# A Three-Helix Minibinder on a Bacterial DNA Alkylation Repair Protein

The target is a DNA alkylation repair protein from bacteria, and the sequence shown may be one domain of it. Proteins of this family help cells cope with alkylated DNA.

Target sequence: MKEILKTYIDKDYKAFHERLVFTKYEILGIRSNILKDYAKNLQKENKFDEFFQNFLKDEKFYEYLQLIAYGINYEKDYQKALDYTKKYLNFVDNWANCDTLVPKSFKNKDLKPLANELISSKHTYKIRFGILCFMKFITPNEGLKIVFDIKSDEYYINMARAWYFQVMMVKDFNLTYNFLSANKLDVTTLKMTLQKCRDSFRISKENKEKLKFLIQIL

The partner is a minibinder of 63 residues.

Starting binder sequence: DEFVRILIRILKRNGITNKKVVKKAIEKFASYFGDLDDEFVLQSMLDGFSNVLVEFAKEELAK

Computed backbone of the complex, before any changes:
């Protein structure tokens, strides 16, 4: 494992990536496409579970978490992916390891139980991943109040809430607009939400103009 | 494409419009991020690196 990864260490990439991520794990400087391809091959060869079990016991590097996330993403068995996800999230301390986890086997599954469990945690990145589950798998009718009610001083939790509301504006603009008109977000999270909406190519010019009125109810 | 256009917007609203600097910043970030074809992962990465993009571009302007 370590020897094959040594050939991919890139010092410039390491220095660059260390500017992006604050983590307790050492960053080796291995590009994401290398890690993704490696994890894909582990799954093809039925070697991912062994790698996962060794990861649980061994010294951890930032890129090992990325490899695990990619391997979980390729796992075809929903229940295995769910189990792996819960264990993996215990180790996550940064946005990049969190957000890389996008299990393909979760498509068309009821993620409400997992999402509700995760947002009830005290762990920043379990809460963040739970919000991302609400974003991808749960309707705005069911999720808007739940995500709104998550209160935190953590930057990456409130950025996830802002991102959630921007995605809900894309899915159902009128429902989301009316919700945020009636339920006041903190100023910082609302400003983040509105900036994400302005940056979106999937929200009409007319609706972007309407969003200006949300700032007035602060 | 869409990712590149978002990076240009971030730079512009931070006062960075110099064509050579913008091009260099876009090329640097595109060369460093590998798989950018998943819209969800792409939007996630914008949360994580927008400040670094601006810092890099300011460093290039100072040259």
């Amino acid at each position: 494992m370590k020897e094959i990864l040594k050939t991919y260490i890139d010092k410039d990439y390491k220095a660059f990536h260390e500017r992006l991520v604050f983590t307790k794990y050492e960053i080796l400087g291995i590009r994401s496409n290398i890690l993704k391809d490696y994890a894909k091959n582990l799954q093809k060869e039925n070697k991912f579970d062994e790698f996962f079990q060794n990861f649980l016991k061994d010294e951890k590097f930032y890129e090992y978490l990325q490899l695990i996330a990619y391997g979980i993403n390729y796992e075809k068995d929903y229940q295995k992916a769910l189990d792996y996800t819960k264990k993996y999230l215990n180790f996550v301390d940064n946005w990049a390891n969190c957000d890389t986890l996008v299990p393909k086997s979760f498509k068309n599954k009821d993620l409400k139980p997992l999402a509700n469990e995760l947002i009830s945690s005290k762990h920043t990145y379990k809460i963040r991943f739970g919000i991302l589950c609400f974003m991808k798998f749960i309707t705005p009718n069911e999720g808007l109040k739940i995500v709104f009610d998550i209160k935190s001083d953590e930057y990456y939790i409130n950025m996830a809430r802002a991102w959630y509301f921007q995605v809900m504006m894309v899915k159902d603009f009128n429902l989301t607009y009316n919700f945020l008109s009636a339920n006041k977000l903190d100023v910082t999270t609302l400003k983040m939400t509105l900036q994400k909406c302005r940056d979106s190519f999937r929200i009409s010019k007319e609706n972007k103009e309407k969003l200006k009125f949300l700032i007035q109810i602060l | 494409d869409e990712f590149v256009r978002i990076l240009i917007r971030i730079l512009k609203r931070n006062g960075i419009t110099n064509k050579k600097v913008v091009k260099k910043a876009i090329e640097k970030f595109a060369s460093y991020f590998g798989d950018l074809d998943d819209e969800f992962v792409l939007q996630s990465m914008l949360d994580g690196f927008s400040n670094v993009l601006v810092e890099f571009a300011k460093e290039e302007l100072a040259k």

The site on the target is mostly helical and mixes three kinds of surface. Nonpolar and aromatic side chains (Y13, F16, L20, W95, L132, M135, M159, W163) offer places for packing. Basic residues (R19, R31, K36, R128, K136, K196, R198, R202, K208) lie among them, and acidic D99 and D199 add negative charge. In the modelled starting complex, helix 1 of the binder lay near target D199 and F201, helix 2 near Y13 and F16, and helix 3 ran along the rest, from R202 and W163 to L20 and R19.

All structures and outcomes here are computed, not measured: each effect was judged by modelling the complex and comparing how favorable its interface looked before and after. In each step, replacements were made in the parent sequence, the best design up to that point.

1. The first step combined V41M + N51R, both in helix 3 of the binder, and the pair is predicted to be beneficial. V41 had only grazed target V102, whereas M41 packed against D99 and T100. N51 had no steady partner; R51 hydrogen-bonded to the backbone of target R19 and lay against F22. Longer side chains probably helped by reaching surface that the shorter ones missed, though the two were not separated. Both replacements entered the parent sequence.

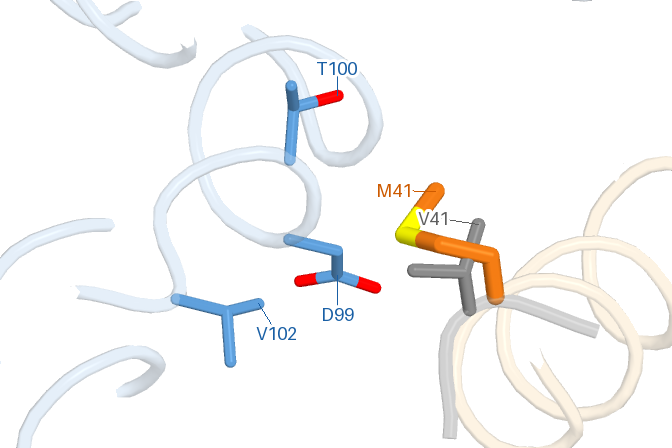
Replacement V41M in the binder, old side chain gray and new one orange, with target residues D99, T100 and V102 in blue. Only one of the repeated predictions is pictured each time, with dashes for its possible hydrogen bonds; the text follows the consensus of the predictions, so the two can differ.

2. R13E + Y32G changed helix 1 and helix 2, and together they are predicted to be deleterious. R13 had paired with target D199 and packed on Q195; E13 formed a salt bridge with R198 instead. Y32 had packed on target Y13, F16 and R31, and G32 kept only a slight contact with R31. Glycine has no side chain to cover an aromatic patch, which is a likely part of the loss. The parent sequence stayed as it was.

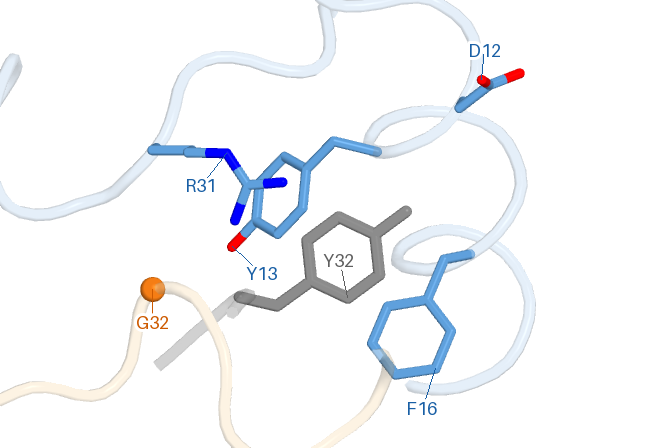
Replacement Y32G in the binder, beside target residues D12, Y13, F16 and R31.

3. D47S + E55G, both in helix 3, is predicted to be strongly deleterious. D47 had formed salt bridges with target R128 and K196, and S47 kept only the packing on M159. E55 had formed a salt bridge with R19, and G55 touched nothing steadily. The step removed two negative charges facing basic residues, which plausibly explains the size of the drop, but not how it divides between the positions. Neither replacement was kept.

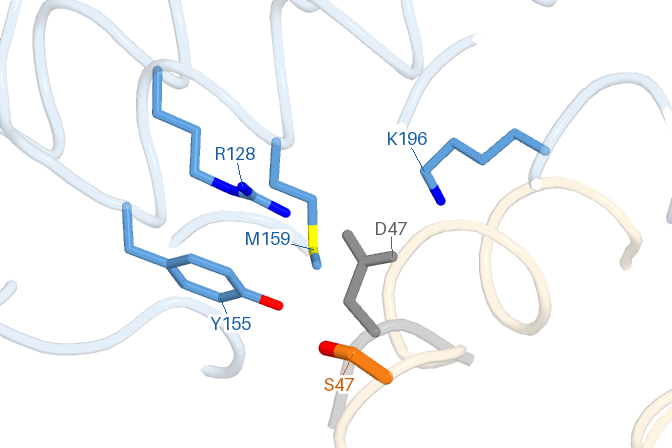
Replacement D47S in the binder, beside target residues R128, Y155, M159 and K196.

4. For R13M + F29Y, in helices 1 and 2, the predicted effect is neutral. M13 gave up the salt bridge with target D199 and merely brushed Q195. Y29 packed on F16, as F29 had. Nearby, F40 gained packing on M135 while D47 exchanged its salt bridge with K196 for a hydrogen bond to Y155. The contacts do not show why losing the charge pair at position 13 cost so little. The parent sequence was retained.

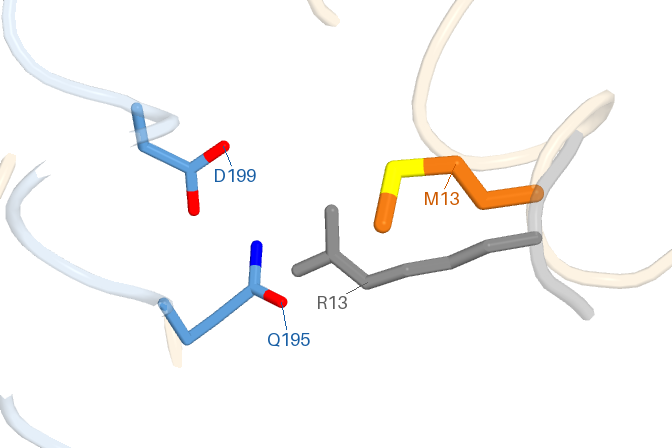
Replacement R13M in the binder, beside target residues Q195 and D199.

5. R9V + F40E, in helices 1 and 3, is predicted to be deleterious. R9 had hydrogen-bonded to the backbone of target R198, paired with D199 and packed on F201; V9 had no steady contact. F40 had packed on V102, L132, K136 and W163, but E40 only skimmed K136 and W163. A charged side chain is probably a poor substitute for an aromatic ring on this largely nonpolar patch, even with a lysine nearby. The parent sequence kept R9 and F40.

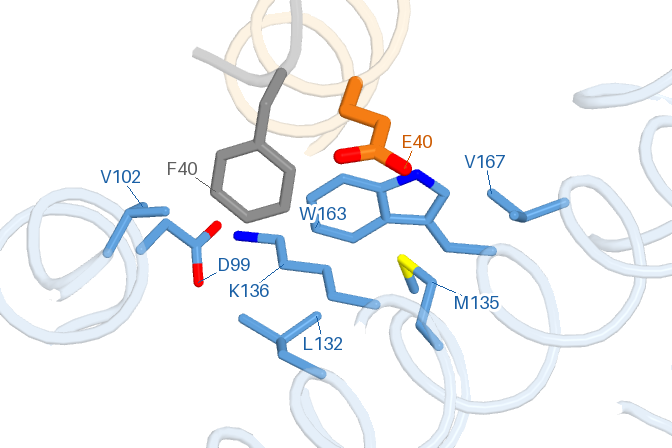
Replacement F40E in the binder, beside target residues D99, V102, L132, M135, K136, W163 and V167.

6. With E39S + R51I, both in helix 3, the prediction is again deleterious. S39 lost the salt bridge that E39 had made with target R202. I51 lost the hydrogen bond to the backbone of R19 and the packing on F22. Each change replaced a charged side chain that had a partner with one that had none, a reasonable explanation for the pair but not for either alone. Both were dropped.

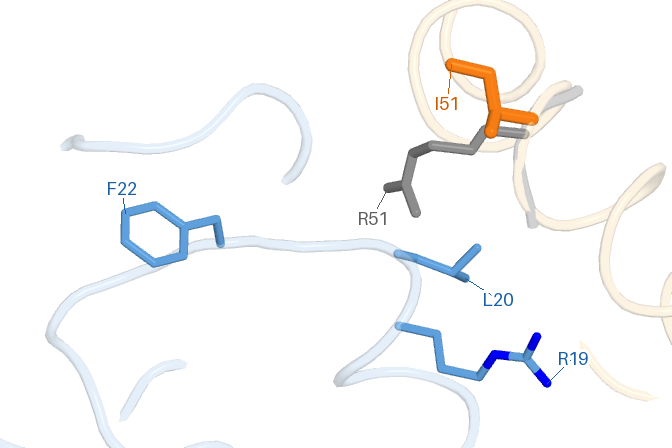
Replacement R51I in the binder, beside target residues R19, L20 and F22.

7. S44N + F49I, also in helix 3, is predicted to be deleterious. N44 kept the hydrogen bond to target D99 and the packing on D99 and W163, and even added a hydrogen bond to R128. I49, however, hardly met L20, on which F49 had packed. The contacts therefore point towards position 49, although no separate test confirms it. The parent sequence did not change.

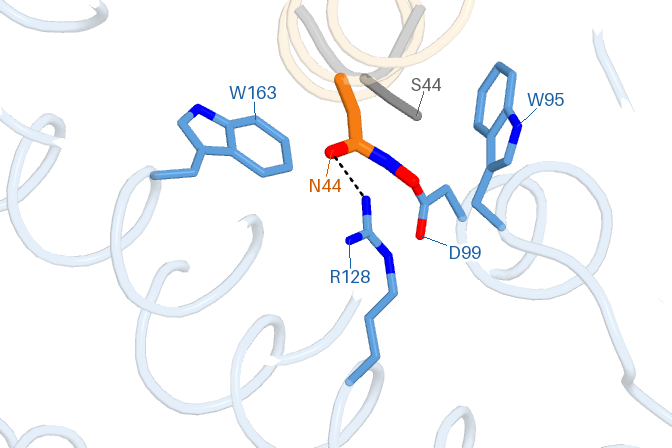
Replacement S44N in the binder, beside target residues W95, D99, R128 and W163.

8. D35L + D47V, in the loop before helix 3 and in helix 3 itself, is predicted to be deleterious. D35 had lain loosely near target S32, N33 and K36, and L35 had no steady contact. V47 packed on Y155 and M159 but lost the salt bridges of D47 with R128 and K196. The nonpolar contact gained at position 47 probably did not repay the lost charge pairing. The parent sequence kept both aspartates.

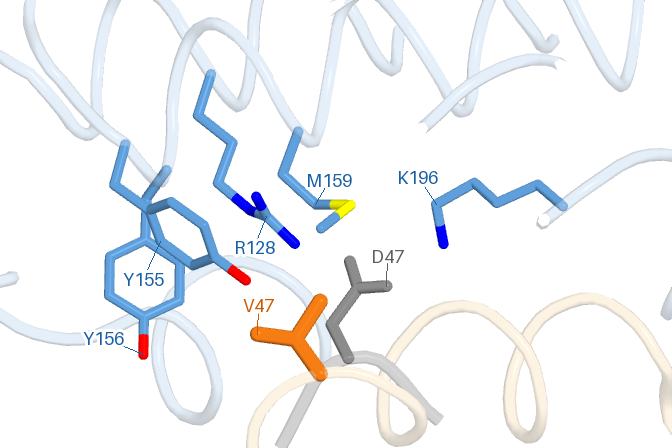
Replacement D47V in the binder, beside target residues R128, Y155, Y156, M159 and K196.

9. S31D + F40R, in helices 2 and 3, is predicted to be deleterious. D31 kept the hydrogen bond from its backbone to target R31 and added a salt bridge to the same residue. R40 still packed on V102, L132 and W163, but no longer on K136. Placing a positive charge near that lysine may have outweighed the new pairing at position 31. Neither replacement was carried forward.

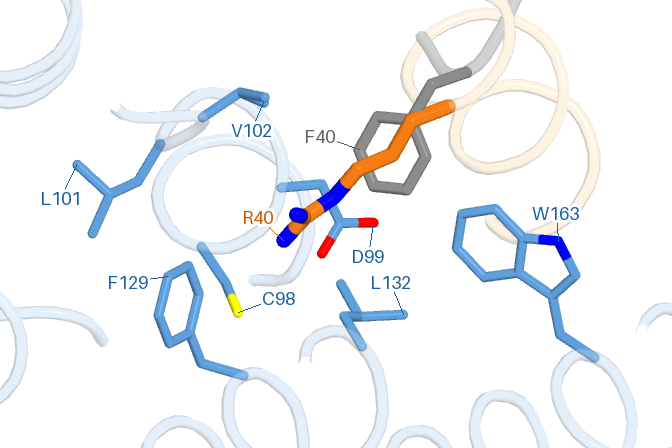
Replacement F40R in the binder, beside target residues C98, D99, L101, V102, F129, L132 and W163.

10. D35S + S44Y is predicted to be deleterious. S35 lost the loose contacts of D35 in the loop. In helix 3, Y44 packed on target W95 but gave up the hydrogen bond to D99 and the packing on W163 that S44 had provided. The salt bridge of E39 with R202 disappeared as well. The larger ring probably displaced a compact polar contact without making up for it. The parent sequence was left alone.

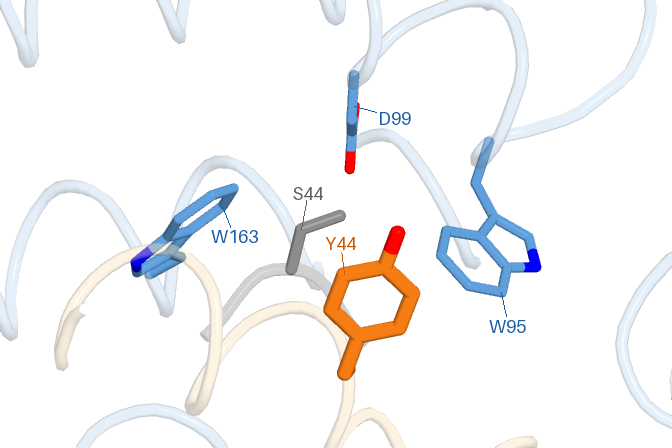
Replacement S44Y in the binder, beside target residues W95, D99 and W163.

11. F29L + F49L, in helices 2 and 3, is predicted to be beneficial. L29 packed on target F16 and L49 on L20, just as the phenylalanines had. Elsewhere, F56 gained packing on F16 and D47 a hydrogen bond to Y155, while R5 lost its packing on F201. Leucine evidently sufficed at both positions, but the contacts do not clearly account for the improvement. Both leucines joined the parent sequence.

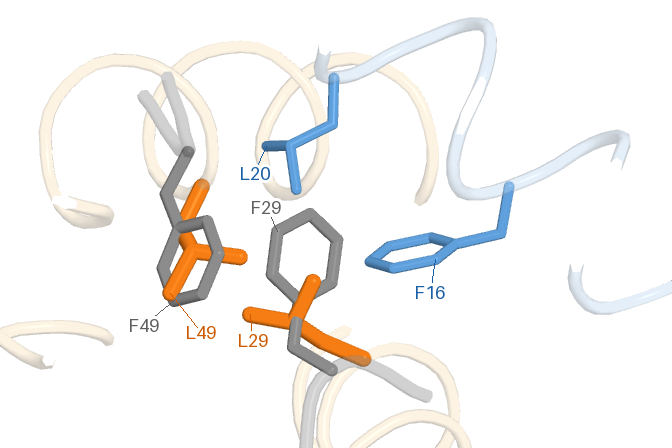
Replacements F29L and F49L in the binder, beside target residues F16 and L20.

12. D47E + V52L, in helix 3, is predicted to be deleterious. E47 kept the hydrogen bond to target Y155 and the packing there, and added packing on M159. L52 met the same F16, R19 and L20 as V52. Charge and contacts were thus preserved, and nothing in them explains the loss. D47 and V52 remained in the parent sequence.

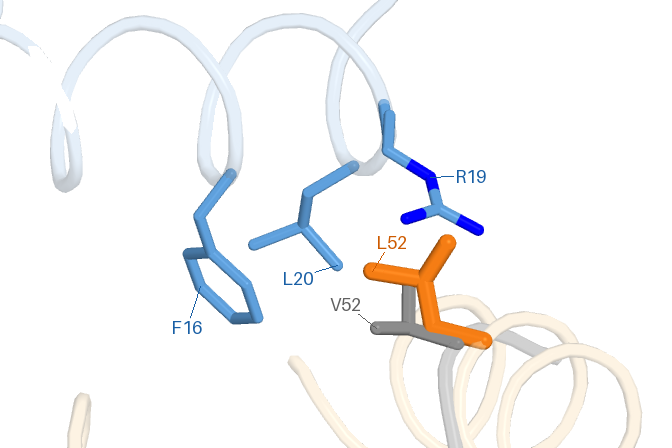
Replacement V52L in the binder, beside target residues F16, R19 and L20.

13. R51Q + F56M, near the end of helix 3, is predicted to be deleterious. Q51 lost the hydrogen bond to the backbone of target R19 and the packing on F22. M56 lost the packing of F56 on F16 and only grazed R19. Loss of an aromatic contact and of a polar one probably both mattered, but they cannot be weighed separately. The parent sequence kept R51 and F56.

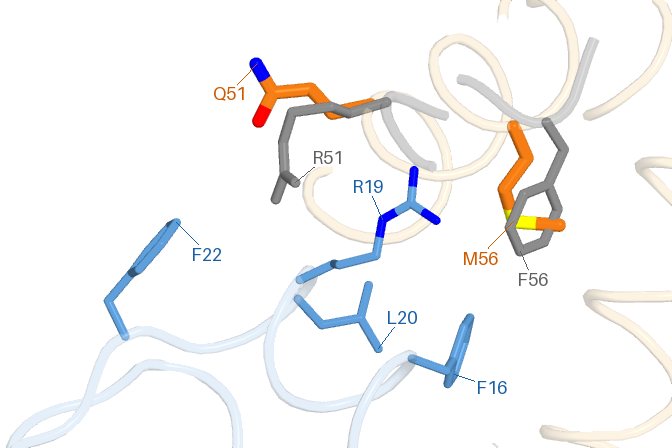
Replacements R51Q and F56M in the binder, beside target residues F16, R19, L20 and F22.

14. F40W + M45A, in helix 3, is predicted to be beneficial. W40 kept the packing of F40 on target V102, L132, K136 and W163, reached M135 too, and hydrogen-bonded to the backbone of D99. A45 still packed on W95 despite its smaller size. Tryptophan's larger aromatic surface, with a polar group, likely suited the patch, though the share due to M45A is unknown. Both became part of the parent sequence.

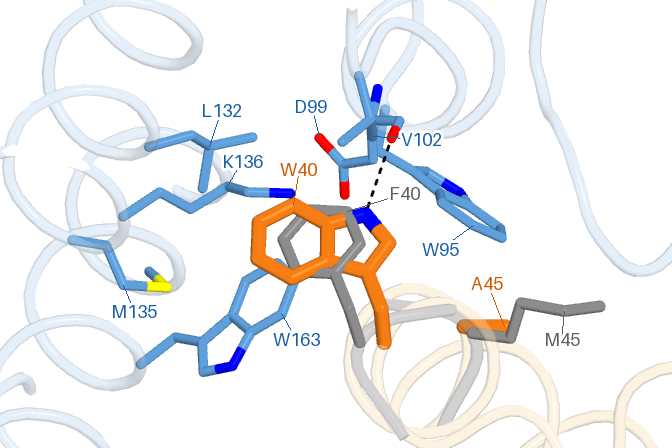
Replacements F40W and M45A in the binder, beside target residues W95, D99, V102, L132, M135, K136 and W163.

15. F3Y + V52I, in helices 1 and 3, is predicted to be beneficial. Neither F3 nor Y3 touched the target steadily. I52 packed on target F16, R19 and L20, as V52 had. Around them, E2 gained a salt bridge with R202, R9 a hydrogen bond to the backbone of S200, and F33 packing on L20, while E59 lost its salt bridge with R19. These shifts may have contributed, but the direct contacts do not explain the gain. Both replacements were carried forward.

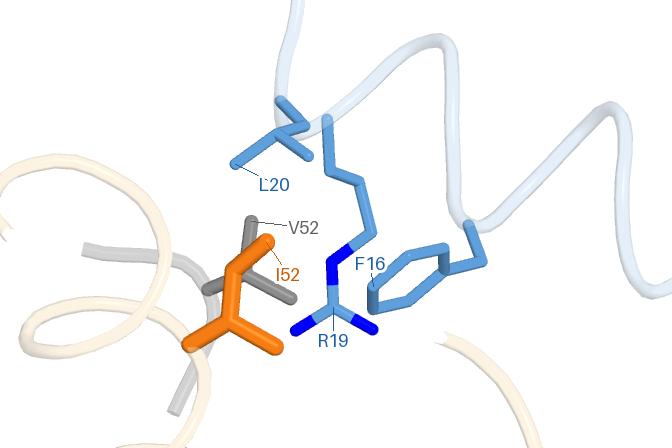
Replacement V52I in the binder, beside target residues F16, R19 and L20.

16. R9P + R13Y, both in helix 1, is predicted to be neutral. P9 lost every steady contact of R9, including the hydrogen bonds to the backbone of target R198 and S200 and the packing on D199 and F201. Y13 exchanged the salt bridge with D199 for packing on R198. So much lost contact would suggest a cost, and the modelled contacts offer no clear reason for its absence. The parent sequence kept both arginines.

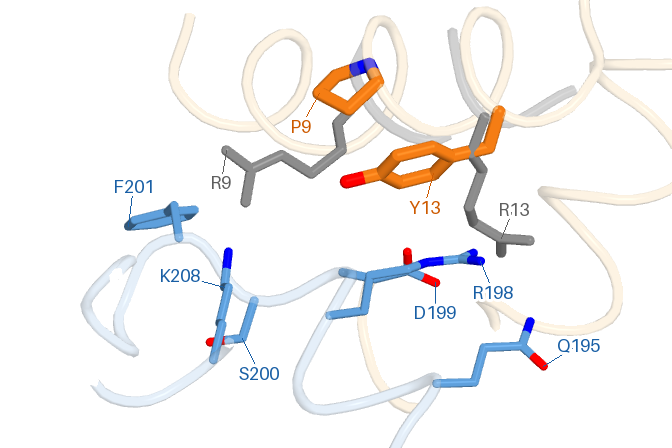
Replacements R9P and R13Y in the binder, beside target residues Q195, R198, D199, S200, F201 and K208.

17. F33M + A45F, in the loop and helix 3, is predicted to be strongly deleterious. M33 kept its packing on target F16 but lost L20. F45 packed on H17, L20 and W95, more than A45 had reached. Extra contact clearly did not rescue the pair; crowding by the bulky ring is possible, but the contacts do not prove it. The parent sequence stood.

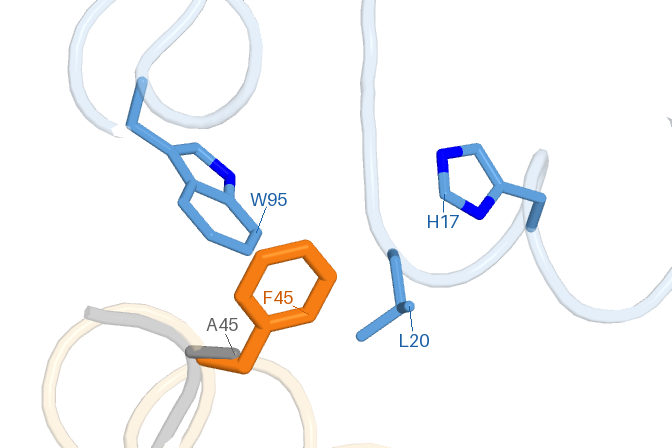
Replacement A45F in the binder, beside target residues H17, L20 and W95.

The best design overall was therefore the parent sequence from step 15, predicted to be strongly improved over the start. It carries F3Y, F29L, F40W, V41M, M45A, F49L, N51R and V52I.

Final binder sequence: DEYVRILIRILKRNGITNKKVVKKAIEKLASYFGDLDDEWMLQSALDGLSRILVEFAKEELAK

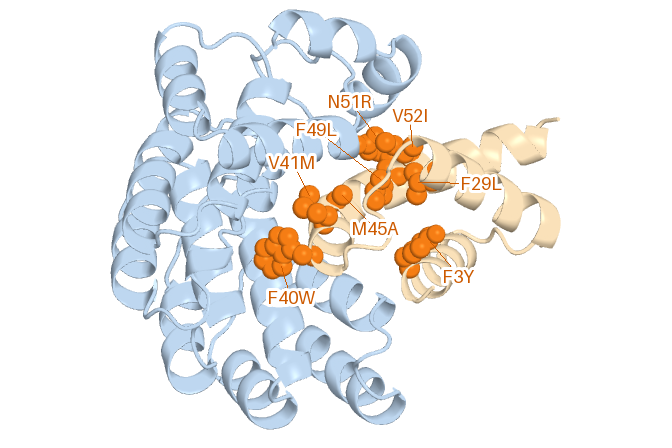
The whole final complex, target pale blue and binder pale orange, with the side chains that differ from the start as orange spheres.

What this target wants, as far as the predictions favor it, is a helix 3 that combines nonpolar packing with well-placed charge. Position 40 calls for a large aromatic side chain against target L132, K136 and W163: tryptophan was favored, while both charged replacements came in losing pairs. Positions 29 and 49 suit leucine, against F16 and L20, and position 52 suits isoleucine; leucine there fared poorly, but alongside D47E. Aromatic Y32 and F56 appear worth keeping against F16.

Polar positions need matching partners. Aspartate is favored at 47, near R128 and K196, since serine, valine and even glutamate all came in losing pairs. Glutamates at 39 and 55 suit R202 and R19, and arginine at 51 suits the backbone of R19. Serine at 44 fits beside D99, where asparagine and tyrosine brought no gain. At 45, alanine is the safer choice, as phenylalanine accompanied a large loss.

Helix 1 looks more tolerant: changes at 9 and 13 were neutral in some pairs and deleterious in others. The things to avoid are charge on the patch around W163, loss of acids facing basic residues, and added bulk for its own sake. Because the replacements were tested in pairs, these preferences remain provisional, and whether any of these designs binds is unknown.